A nanobody against a bacterial antibiotic biosynthesis monooxygenase

The surface that this nanobody covers on its target, a bacterial antibiotic biosynthesis monooxygenase, takes in helices, strands and loops, and mixes hydrophobic side chains with charged ones. All structures and effects on binding described here come from computation, not experiment.

The target: MHAIYFRWKVASGHEQDFERAWQELTELIRAERGGLGSRLHRCADGHYFAYAQWPSELVWAVQPEPTARMAELRNQMRACAELVDGPLRGDVVADLLVSATPE

The starting nanobody: QVQLQESGGGLVQAGGSLRLSCAASGRTFSIVTVGWFRQAPGKEREFVAAISIYGDATKYVDSVKGRFTISRDNSKNTVYLEMNSLKPEDTAVYYCGAMLWFPGLPTRPSLVDYWGQGTQVTVSS

Predicted starting complex, target first:
Amino acid sequence: MHAIYFRWKVASGHEQDFERAWQELTELIRAERGGLGSRLHRCADGHYFAYAQWPSELVWAVQPEPTARMAELRNQMRACAELVDGPLRGDVVADLLVSATPE
Amino acid sequence: QVQLQESGGGLVQAGGSLRLSCAASGRTFSIVTVGWFRQAPGKEREFVAAISIYGDATKYVDSVKGRFTISRDNSKNTVYLEMNSLKPEDTAVYYCGAMLWFPGLPTRPSLVDYWGQGTQVTVSS
């Protein structure tokens, strides 16, 4: 399992636009490209970071070009934010995550 | 931010060779997917070649296939374009571009998140 980390500085007043674009883009990637999902986090200093999972580095590496909608959503995110850290990539070598809310 | 610096351009005779380098640096420095693009005078910027983070996937525009080789050295965070059998139609400013926000290869200018400043390649007949 392969993981990717990003961190952004989101422009003040654009948080909801960034979150909506990120959510829709992430849903498309999971549904259409074989991603294993992602989590977005808002920090106290106004930064955001995301953790994303893929079945393997190779599955990530051989992805086709973004669709027109994916590219549009990326452009919406770029209009709201600057990428300040990442992408940092690594293979999972130990996984001790548990669900905080068993539902 | 990623910063990209191209080098290795110059004047060369047709049939000659050049090696371009794209060095990546910056605060958010990570190994990133990089592509080479070129822009001839009066034309739009076009895709030349791209390489994945670990070098296990490559793509070339048909007009350079067999003549150009893209490679990378992650210990130097540098991507190379080895250009052989150069033709006058290869004359252009060559740019490297990074795609950071998406998985896959940056095969169109619209997919590039950060550009280098470019390096001139001139192939004389």
């Amino acid at each position: 399992m392969h993981a990717i980390y990003f961190r952004w500085k989101v422009a003040s007043g654009h948080e909801q636009d960034f979150e909506r674009a990120w959510q829709e883009l992430t849903e498309l990637i999971r549904a259409e490209r074989g991603g294993l999902g992602s989590r977005l986090h808002r920090c106290a200093d106004g930064h955001y970071f995301a953790y994303a999972q893929w079945p393997s580095e190779l599955v990530w590496a051989v992805q086709p070009e973004p669709t027109a909608r994916m590219a549009e959503l990326r452009n919406q995110m770029r209009a709201c934010a600057e990428l300040v850290d990442g992408p940092l990539r690594g293979d999972v070598v130990a996984d001790l995550l548990v669900s905080a809310t068993p539902e | 931010q990623v910063q990209l610096q191209e080098s290795g351009g110059g004047l060369v005779q047709a049939g000659g060779s050049l090696r371009l380098s794209c060095a990546a640096s910056g605060r958010t420095f990570s190994i990133v997917t990089v592509g080479w693009f070129r822009q001839a005078p009066g034309k739009e910027r076009e895709f030349v070649a791209a390489i994945s983070i670990y070098g296990d996937a490559t793509k070339y525009v048909d007009s350079v296939k067999g003549r150009f080789t893209i490679s990378r050295d992650n210990s130097k965070n540098t991507v190379y374009l080895e250009m052989n059998s150069l033709k006058p139609e290869d004359t252009a400013v060559y740019y490297c571009g990074a795609m950071l926000w998406f998985p896959g290869l940056p095969t169109r200018p619209s997919l590039v998140d950060y550009w280098g400043q470019g390096t001139q390649v001139t192939v004389s007949s």

Residues are numbered sequentially along each chain, not by an antibody scheme. Every substitution is in the nanobody, and each variant is built on and compared with the best design so far.

What do V112A and D113Y do in CDR3, where Val112 grazes the target's Arg74 and Arg78 and Asp113 forms salt bridges with both? Predicted affinity falls, and the starting design stays. The variant cannot be placed on the target with confidence. Losing a negative charge beside the arginines is the likeliest cause, though the smaller Ala112 may contribute.

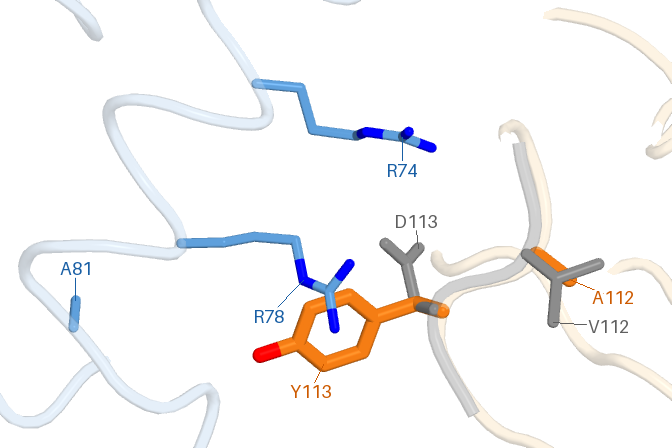
D113Y and V112A are laid onto the earlier pose by the target's Arg74, Arg78 and Ala81, with old side chains gray, new ones orange and target residues blue. Each close-up shows one of several predicted models, with close polar atoms joined by dashes; only those that persist from model to model count as bonds in the text.

How do S30L and I31H fare in CDR1, where Ser30 has no lasting contact and the backbone of Ile31 hydrogen-bonds to the target's Arg89? The pair is predicted to be tolerated, without a gain, and is not kept. Leu30 finds no partner, while His31 exchanges the hydrogen bond for packing against the target's Pro87 and Arg89, perhaps an even trade.

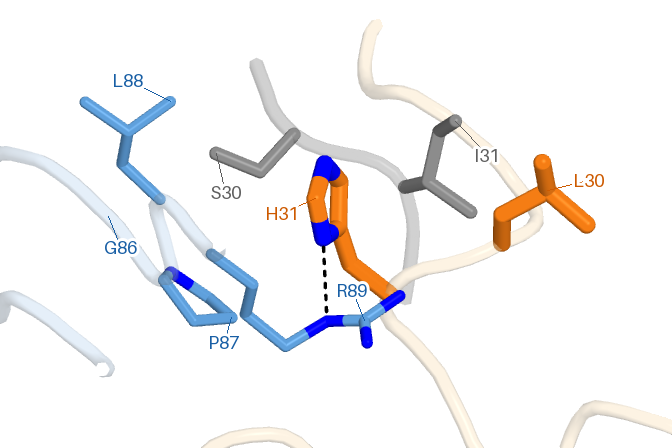
I31H and S30L are shown near the target's Gly86, Pro87, Leu88 and Arg89.

What about S30P alone, replacing that same unengaged serine? Predicted affinity is about the same, so the starting design remains. Pro30 rests against the target's Gly86 and Pro87, but this loop contact apparently adds little.

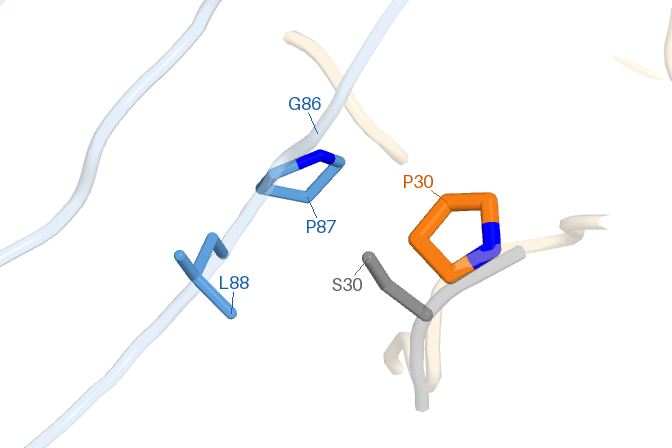
S30P is shown with the target's Gly86, Pro87 and Leu88.

What follows from I53W and L111Q? Ile53 in CDR2 lies against the target's Trp60 and Arg89, while Leu111 in CDR3 meets the target's Pro66 and hydrogen-bonds through its backbone to Arg74. Predicted affinity hardly moves, and neither substitution is kept. Trp53 packs against the target's His2 and Arg89 and makes a backbone hydrogen bond to Glu57. Gln111 only brushes its old partners, and the nanobody's Asp113 loses its bridge to Arg74, so gains and losses may cancel.

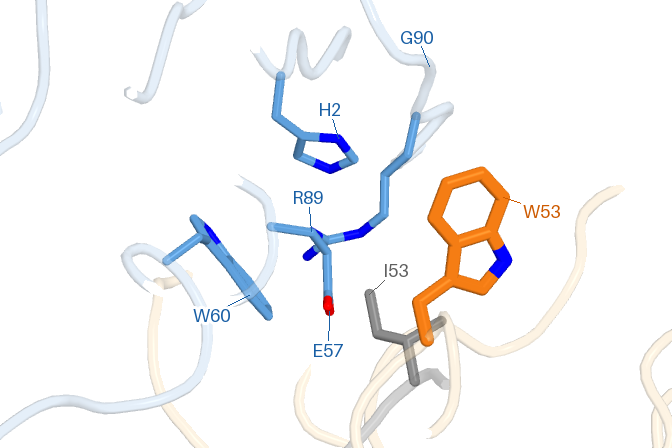
I53W is shown among the target's His2, Glu57, Trp60, Arg89 and Gly90.

How does the design respond to S30F and D56N, given that Ser30 has no steady partner and Asp56 only grazes the target's Leu58? Predicted affinity is essentially unchanged, and the starting design stands. Phe30 reaches the target's Gly86 and Pro87, and Asn56 stays peripheral. With leucine, proline and phenylalanine all tolerated, position 30 seems to matter little.

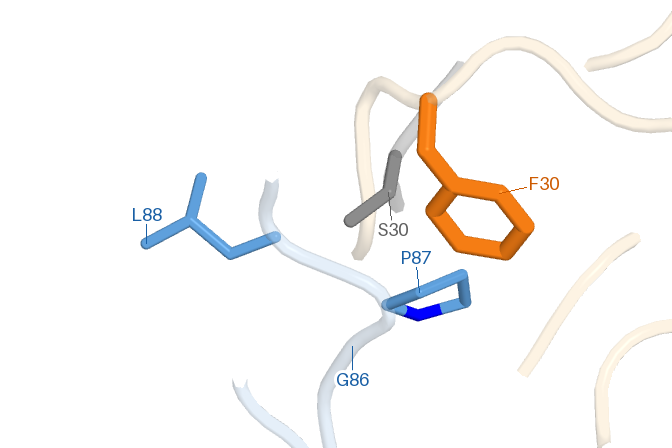
S30F is shown beside the target's Gly86, Pro87 and Leu88.

What happens with F102L and S110D in CDR3? Phe102 sits against the target's Leu25, Ile29, Pro66 and Met70, and the backbone of Ser110 hydrogen-bonds to the target's Arg74. Predicted affinity rises, making this the best design so far. Leu102 keeps Leu25 and Pro66 and adds Arg74, while Asp110 retains the backbone bond without forming a salt bridge. Leucine may fit this hydrophobic patch better, or the added negative charge may suit the nearby arginine. The variant cannot separate the two.

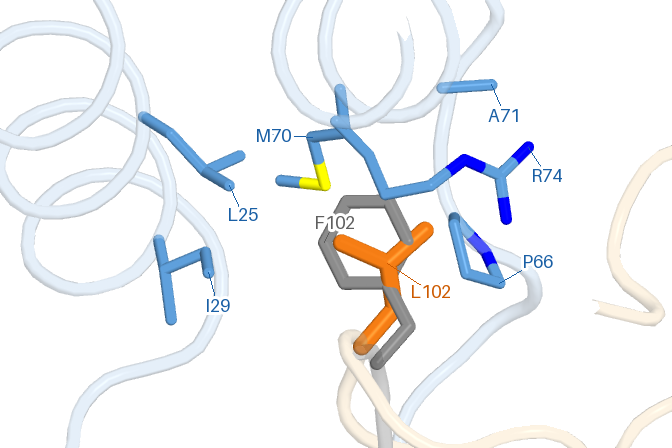
F102L is shown with the target's Leu25, Ile29, Pro66, Met70, Ala71 and Arg74.

What is the effect of A57Q and P103Q, where Ala57 skims the target's Leu58, Ala61 and Val62, and Pro103 packs against its Ile29, Trp54 and Trp60? The pair is predicted to strengthen binding, and both are carried forward. Gln103 lies along the target's Trp60, Ala61 and Gln63, hydrogen-bonds to the backbone of Ala61, and bonds through its own backbone to Arg33. The nanobody's Tyr54 also gains hydrogen bonds to the target's Glu57 and Arg89. Since Gln57 makes little contact, the likelier contributor is Gln103, whose side chain can both pack and donate a hydrogen bond.

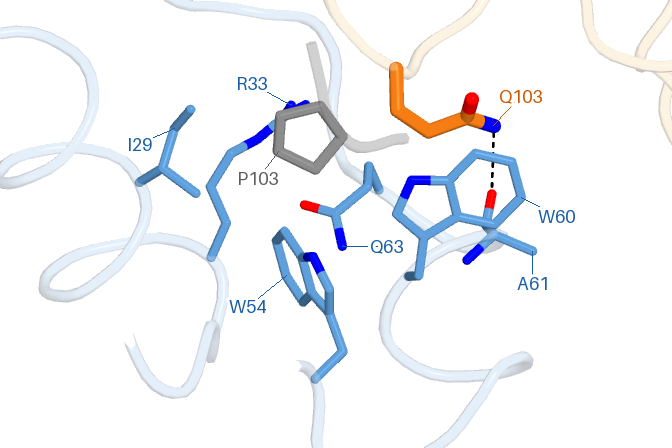
P103Q is shown with the target's Ile29, Arg33, Trp54, Trp60, Ala61 and Gln63.

Where do Q57G, M99L, L102F and Q103P lead? Gln57 brushes the target's Val62, Met99 rests on Pro66, Leu102 meets Leu25, Pro66, Met70 and Arg74, and Gln103 has the contacts just described. Predicted affinity is far lower, and all are discarded. The pose shifts, Leu99 leaves Pro66, and the hydrogen bonds from the nanobody's positions 103 and 54 disappear. Phe102 touches the same residues as leucine did, so the losses elsewhere look like the better explanation.

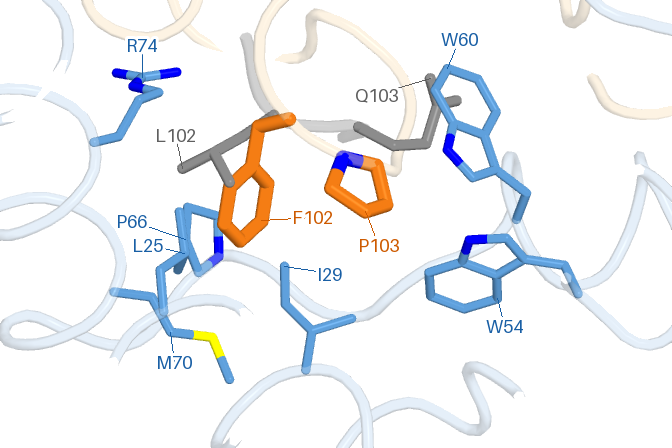
L102F and Q103P are shown with the target's Leu25, Ile29, Trp54, Trp60, Pro66, Met70 and Arg74.

What comes of R27Y, F29S, T33A and Y114E? Arg27 forms a salt bridge with the target's Asp85 and hydrogen-bonds to the backbone of Gly86. Phe29 and Thr33 have no steady partners, and Tyr114 grazes the target's Leu83. The set is predicted to be advantageous and becomes the best design so far. Tyr27 lies along the target's strand at Leu83, Val84 and Asp85 and hydrogen-bonds to the backbone of Asp85 and Gly86, while Glu114 forms a salt bridge with Arg78. Ser29 and Ala33 make little or no contact, and the nanobody's Tyr54 trades its hydrogen bonds for packing. Broader strand contact and the new charge pair could each help.

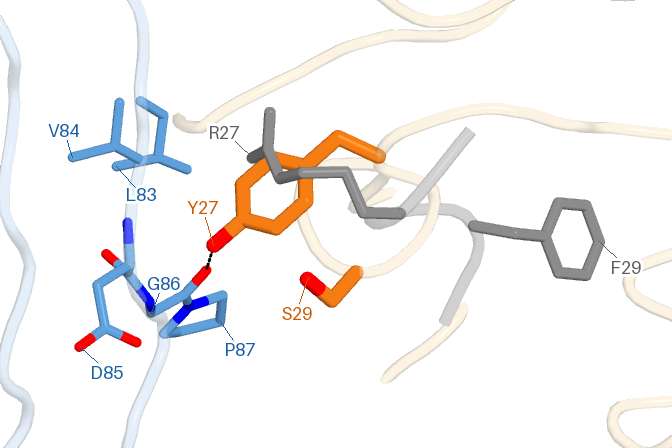
R27Y and F29S are shown by the target's Leu83 to Pro87, with the old nanobody laid onto the new pose.

Does V32T matter, when Val32 has no lasting contact with the target? Predicted affinity is higher, and the substitution is kept. Thr32 makes no steady contact either. Elsewhere, the nanobody's Leu102 and Thr107 gain packing against the target's Leu25 and Glu65, respectively, and Gln103 loses its bond to Arg33. The contacts offer no direct explanation, though an effect on loop shape is possible.

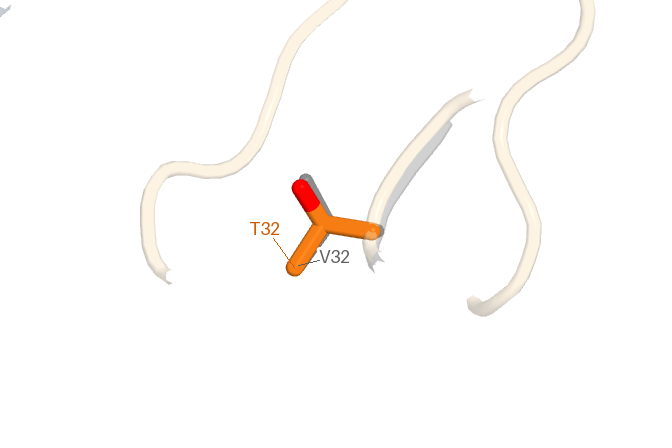
V32T is shown with no target residue close enough to draw.

How do Y27Q, G55F, L105I and T107F perform together? Tyr27 holds the target's stretch from Leu83 to Gly86, Gly55 skims Ala61 and Val62, Leu105 brushes Glu65, and Thr107 hydrogen-bonds to Glu65 through both backbone and side chain. Predicted affinity falls sharply, and the variant is dropped. Gln27 keeps only glancing contact with the strand, Phe107 lacks the side-chain hydrogen bond, and Ile105 remains marginal. Phe55 adds packing against the target's Glu57, Leu58, Ala61 and Val62, which apparently cannot offset those losses or brings strain of its own.

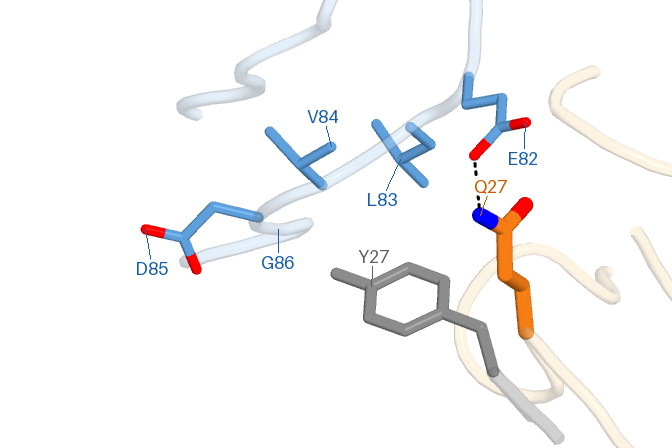
Y27Q is shown along the target's Glu82 to Gly86.

What do Q103D and L105G bring, where Gln103 packs against the target's Trp60, Ala61 and Gln63 and Leu105 just reaches Glu65? They are predicted to weaken binding greatly and are not adopted. Asp103 makes only faint contacts and Gly105 no steady ones. Aspartate is probably too short and too charged to lie against the target's tryptophan, and glycine may also loosen the loop.

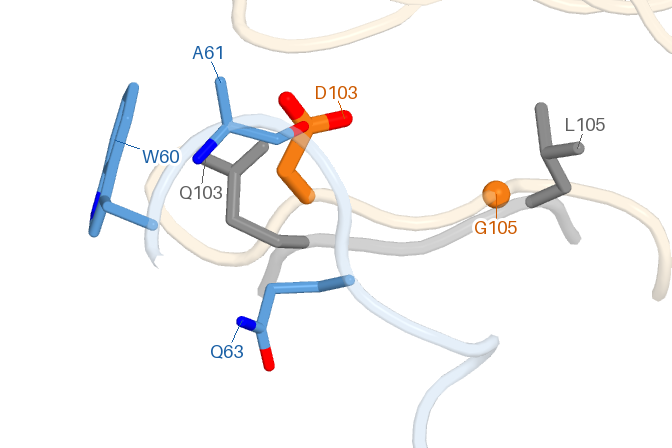
Q103D and L105G are shown near the target's Trp60, Ala61 and Gln63.

What happens under G55S and G104E, when Gly55 lightly contacts the target's Ala61 and Val62, and Gly104 its loop from Gln63 to Pro66? The pair is predicted to be very damaging and is set aside. No reliable pose emerges, so any reason is tentative. A pose survived the much larger Phe55, which points toward Glu104, a side chain that could crowd the target's loop and repel its Glu65.

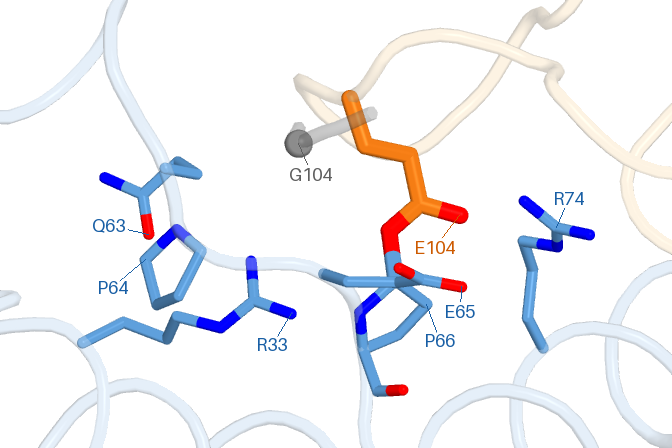
G104E is shown with the target's Arg33, Gln63 to Pro66, and Arg74.

How do D110Q and L111P turn out? Asp110 grazes the target's Ala68, Ala71 and Arg74, while Leu111 packs against Glu65 and Pro66 and makes a backbone hydrogen bond to Arg74. Predicted affinity drops steeply, leaving the best design so far unchanged. This variant also has no trustworthy pose. Glutamine at 111 was tolerated earlier, so proline's constraint on the backbone is a plausible cause, as is the lost charge at 110.

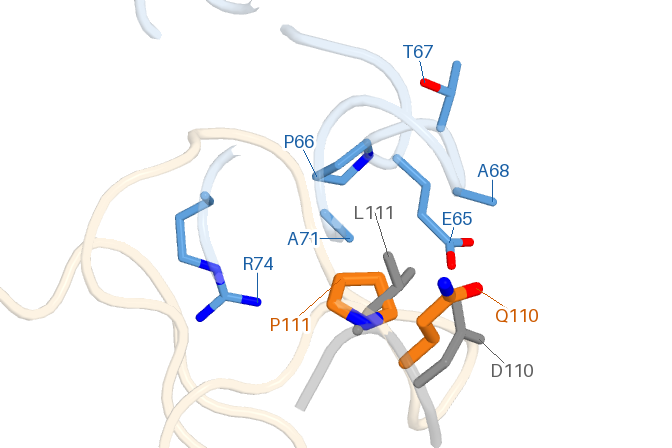
L111P and D110Q are shown with the target's Glu65 to Ala68, Ala71 and Arg74.

What results from S29L and P106R, where Ser29 now hydrogen-bonds to the backbone of the target's Gly86 and Pro106 brushes Glu65? Predicted affinity is lower, so neither is kept. Leu29 cannot make the serine's hydrogen bond. Arg106 packs against the target's Pro66 but brings positive charge close to its Arg74, and the nanobody's Arg108 loses its salt bridge to Glu65. Both repulsion and the lost bonds probably count.

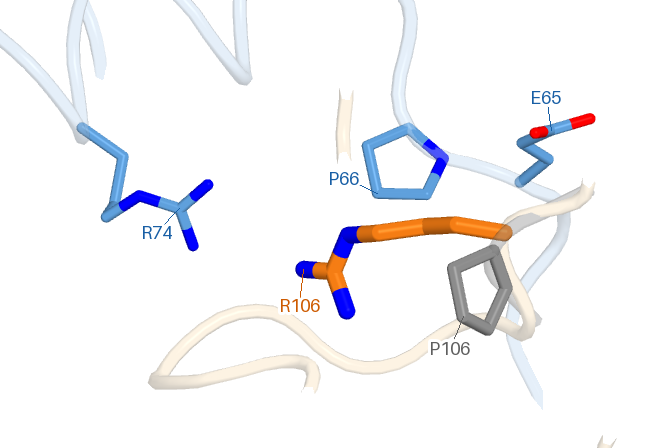
P106R is shown near the target's Glu65, Pro66 and Arg74.

What do W101A and T107N do, with Trp101 nestled among the target's Trp8, Arg74, Met77, Arg78 and Leu83, and Thr107 bonded to Glu65? Predicted affinity is much lower, and the variant is discarded. Ala101 has no lasting contact. Asn107 still hydrogen-bonds to Glu65, though no longer through its backbone, and the nanobody's Lys59 replaces Arg108 as that glutamate's salt-bridge partner. Emptying the tryptophan's pocket is most likely the main cost.

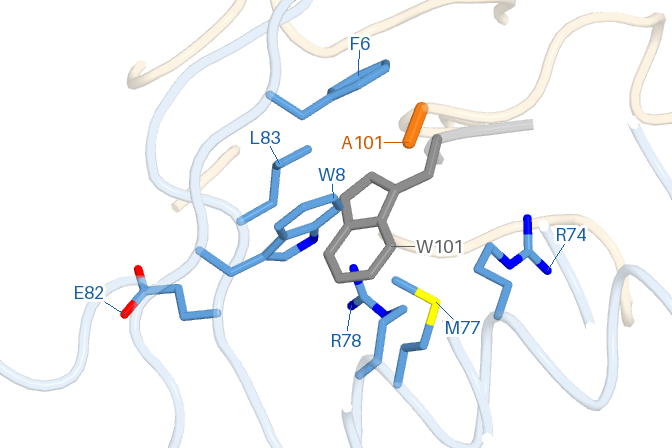
W101A is shown with the target's Phe6, Trp8, Arg74, Met77, Arg78, Glu82 and Leu83.

How do G55L and L100D fare, where Gly55 skims the target's Ala61 and Val62, and Leu100 packs against Arg78 and makes a backbone hydrogen bond to Arg74? They are predicted to weaken binding and are not kept. Asp100 retains the backbone bond and forms a salt bridge with Arg78, and Leu55 meets Ala61, but the nanobody's Tyr54 and Gln103 lose some packing. That arginine already pairs with the nanobody's Asp113 and Glu114, so another acid may be worth less than the leucine. Position 55 may also need glycine's flexibility.

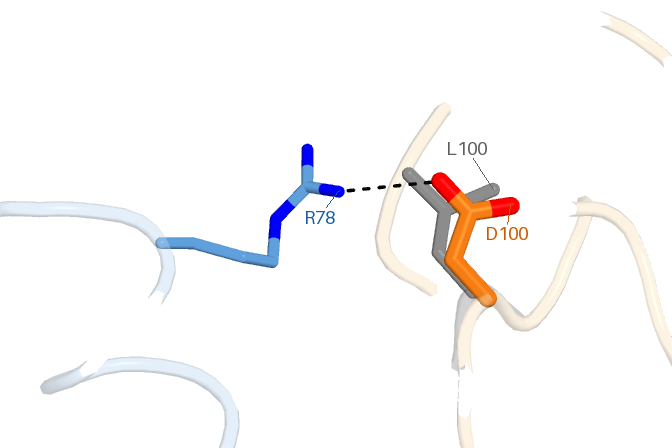
L100D is shown beside the target's Arg78.

The best design overall carries R27Y, F29S, V32T, T33A, A57Q, F102L, P103Q, S110D and Y114E. Its predicted affinity is far higher than the starting nanobody's, and its interface is modelled with confidence.

The final nanobody: QVQLQESGGGLVQAGGSLRLSCAASGYTSSITAVGWFRQAPGKEREFVAAISIYGDQTKYVDSVKGRFTISRDNSKNTVYLEMNSLKPEDTAVYYCGAMLWLQGLPTRPDLVDEWGQGTQVTVSS

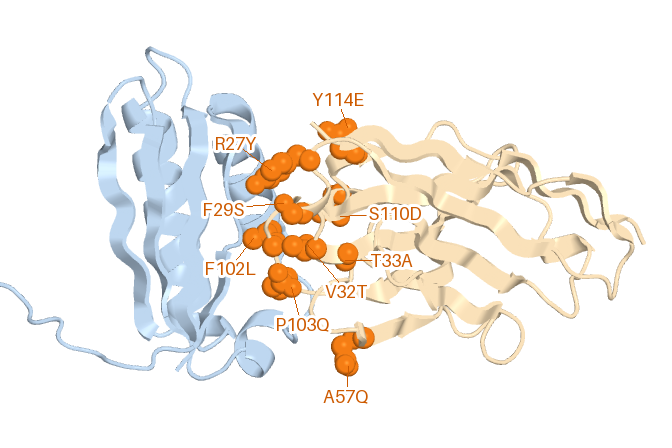
The whole final complex is shown with the target pale blue, the nanobody pale orange and the side chains that differ from the start as orange spheres.

The predictions favor an interface carried mainly by CDR3, although most substitutions were tried in groups and individual roles are inferred. The nanobody appears to need a large aromatic at 101 for the target's pocket around Trp8, Met77 and Leu83, a hydrophobic residue such as leucine at 102 against Leu25, Pro66 and Met70, and glutamine at 103 along Trp60, Ala61 and Gln63. Acids at 113 and 114 complement the target's Arg74 and Arg78, while the nanobody's Thr107 and Arg108 hold Glu65. In CDR1, the predictions favor tyrosine at 27 and serine at 29 along the target's Leu83 to Gly86, and threonine at 32, while position 30 is permissive.

They argue against shrinking the nanobody's Trp101, removing the charge at 113, placing positive charge near the target's Arg74, or putting proline at 111. Acids at 100, 103 and 104, and replacements for Gly55, appear only in variants with lower predicted affinity. A new contact or salt bridge is therefore not enough by itself, and is best sought where it leaves the existing packing and hydrogen bonds intact.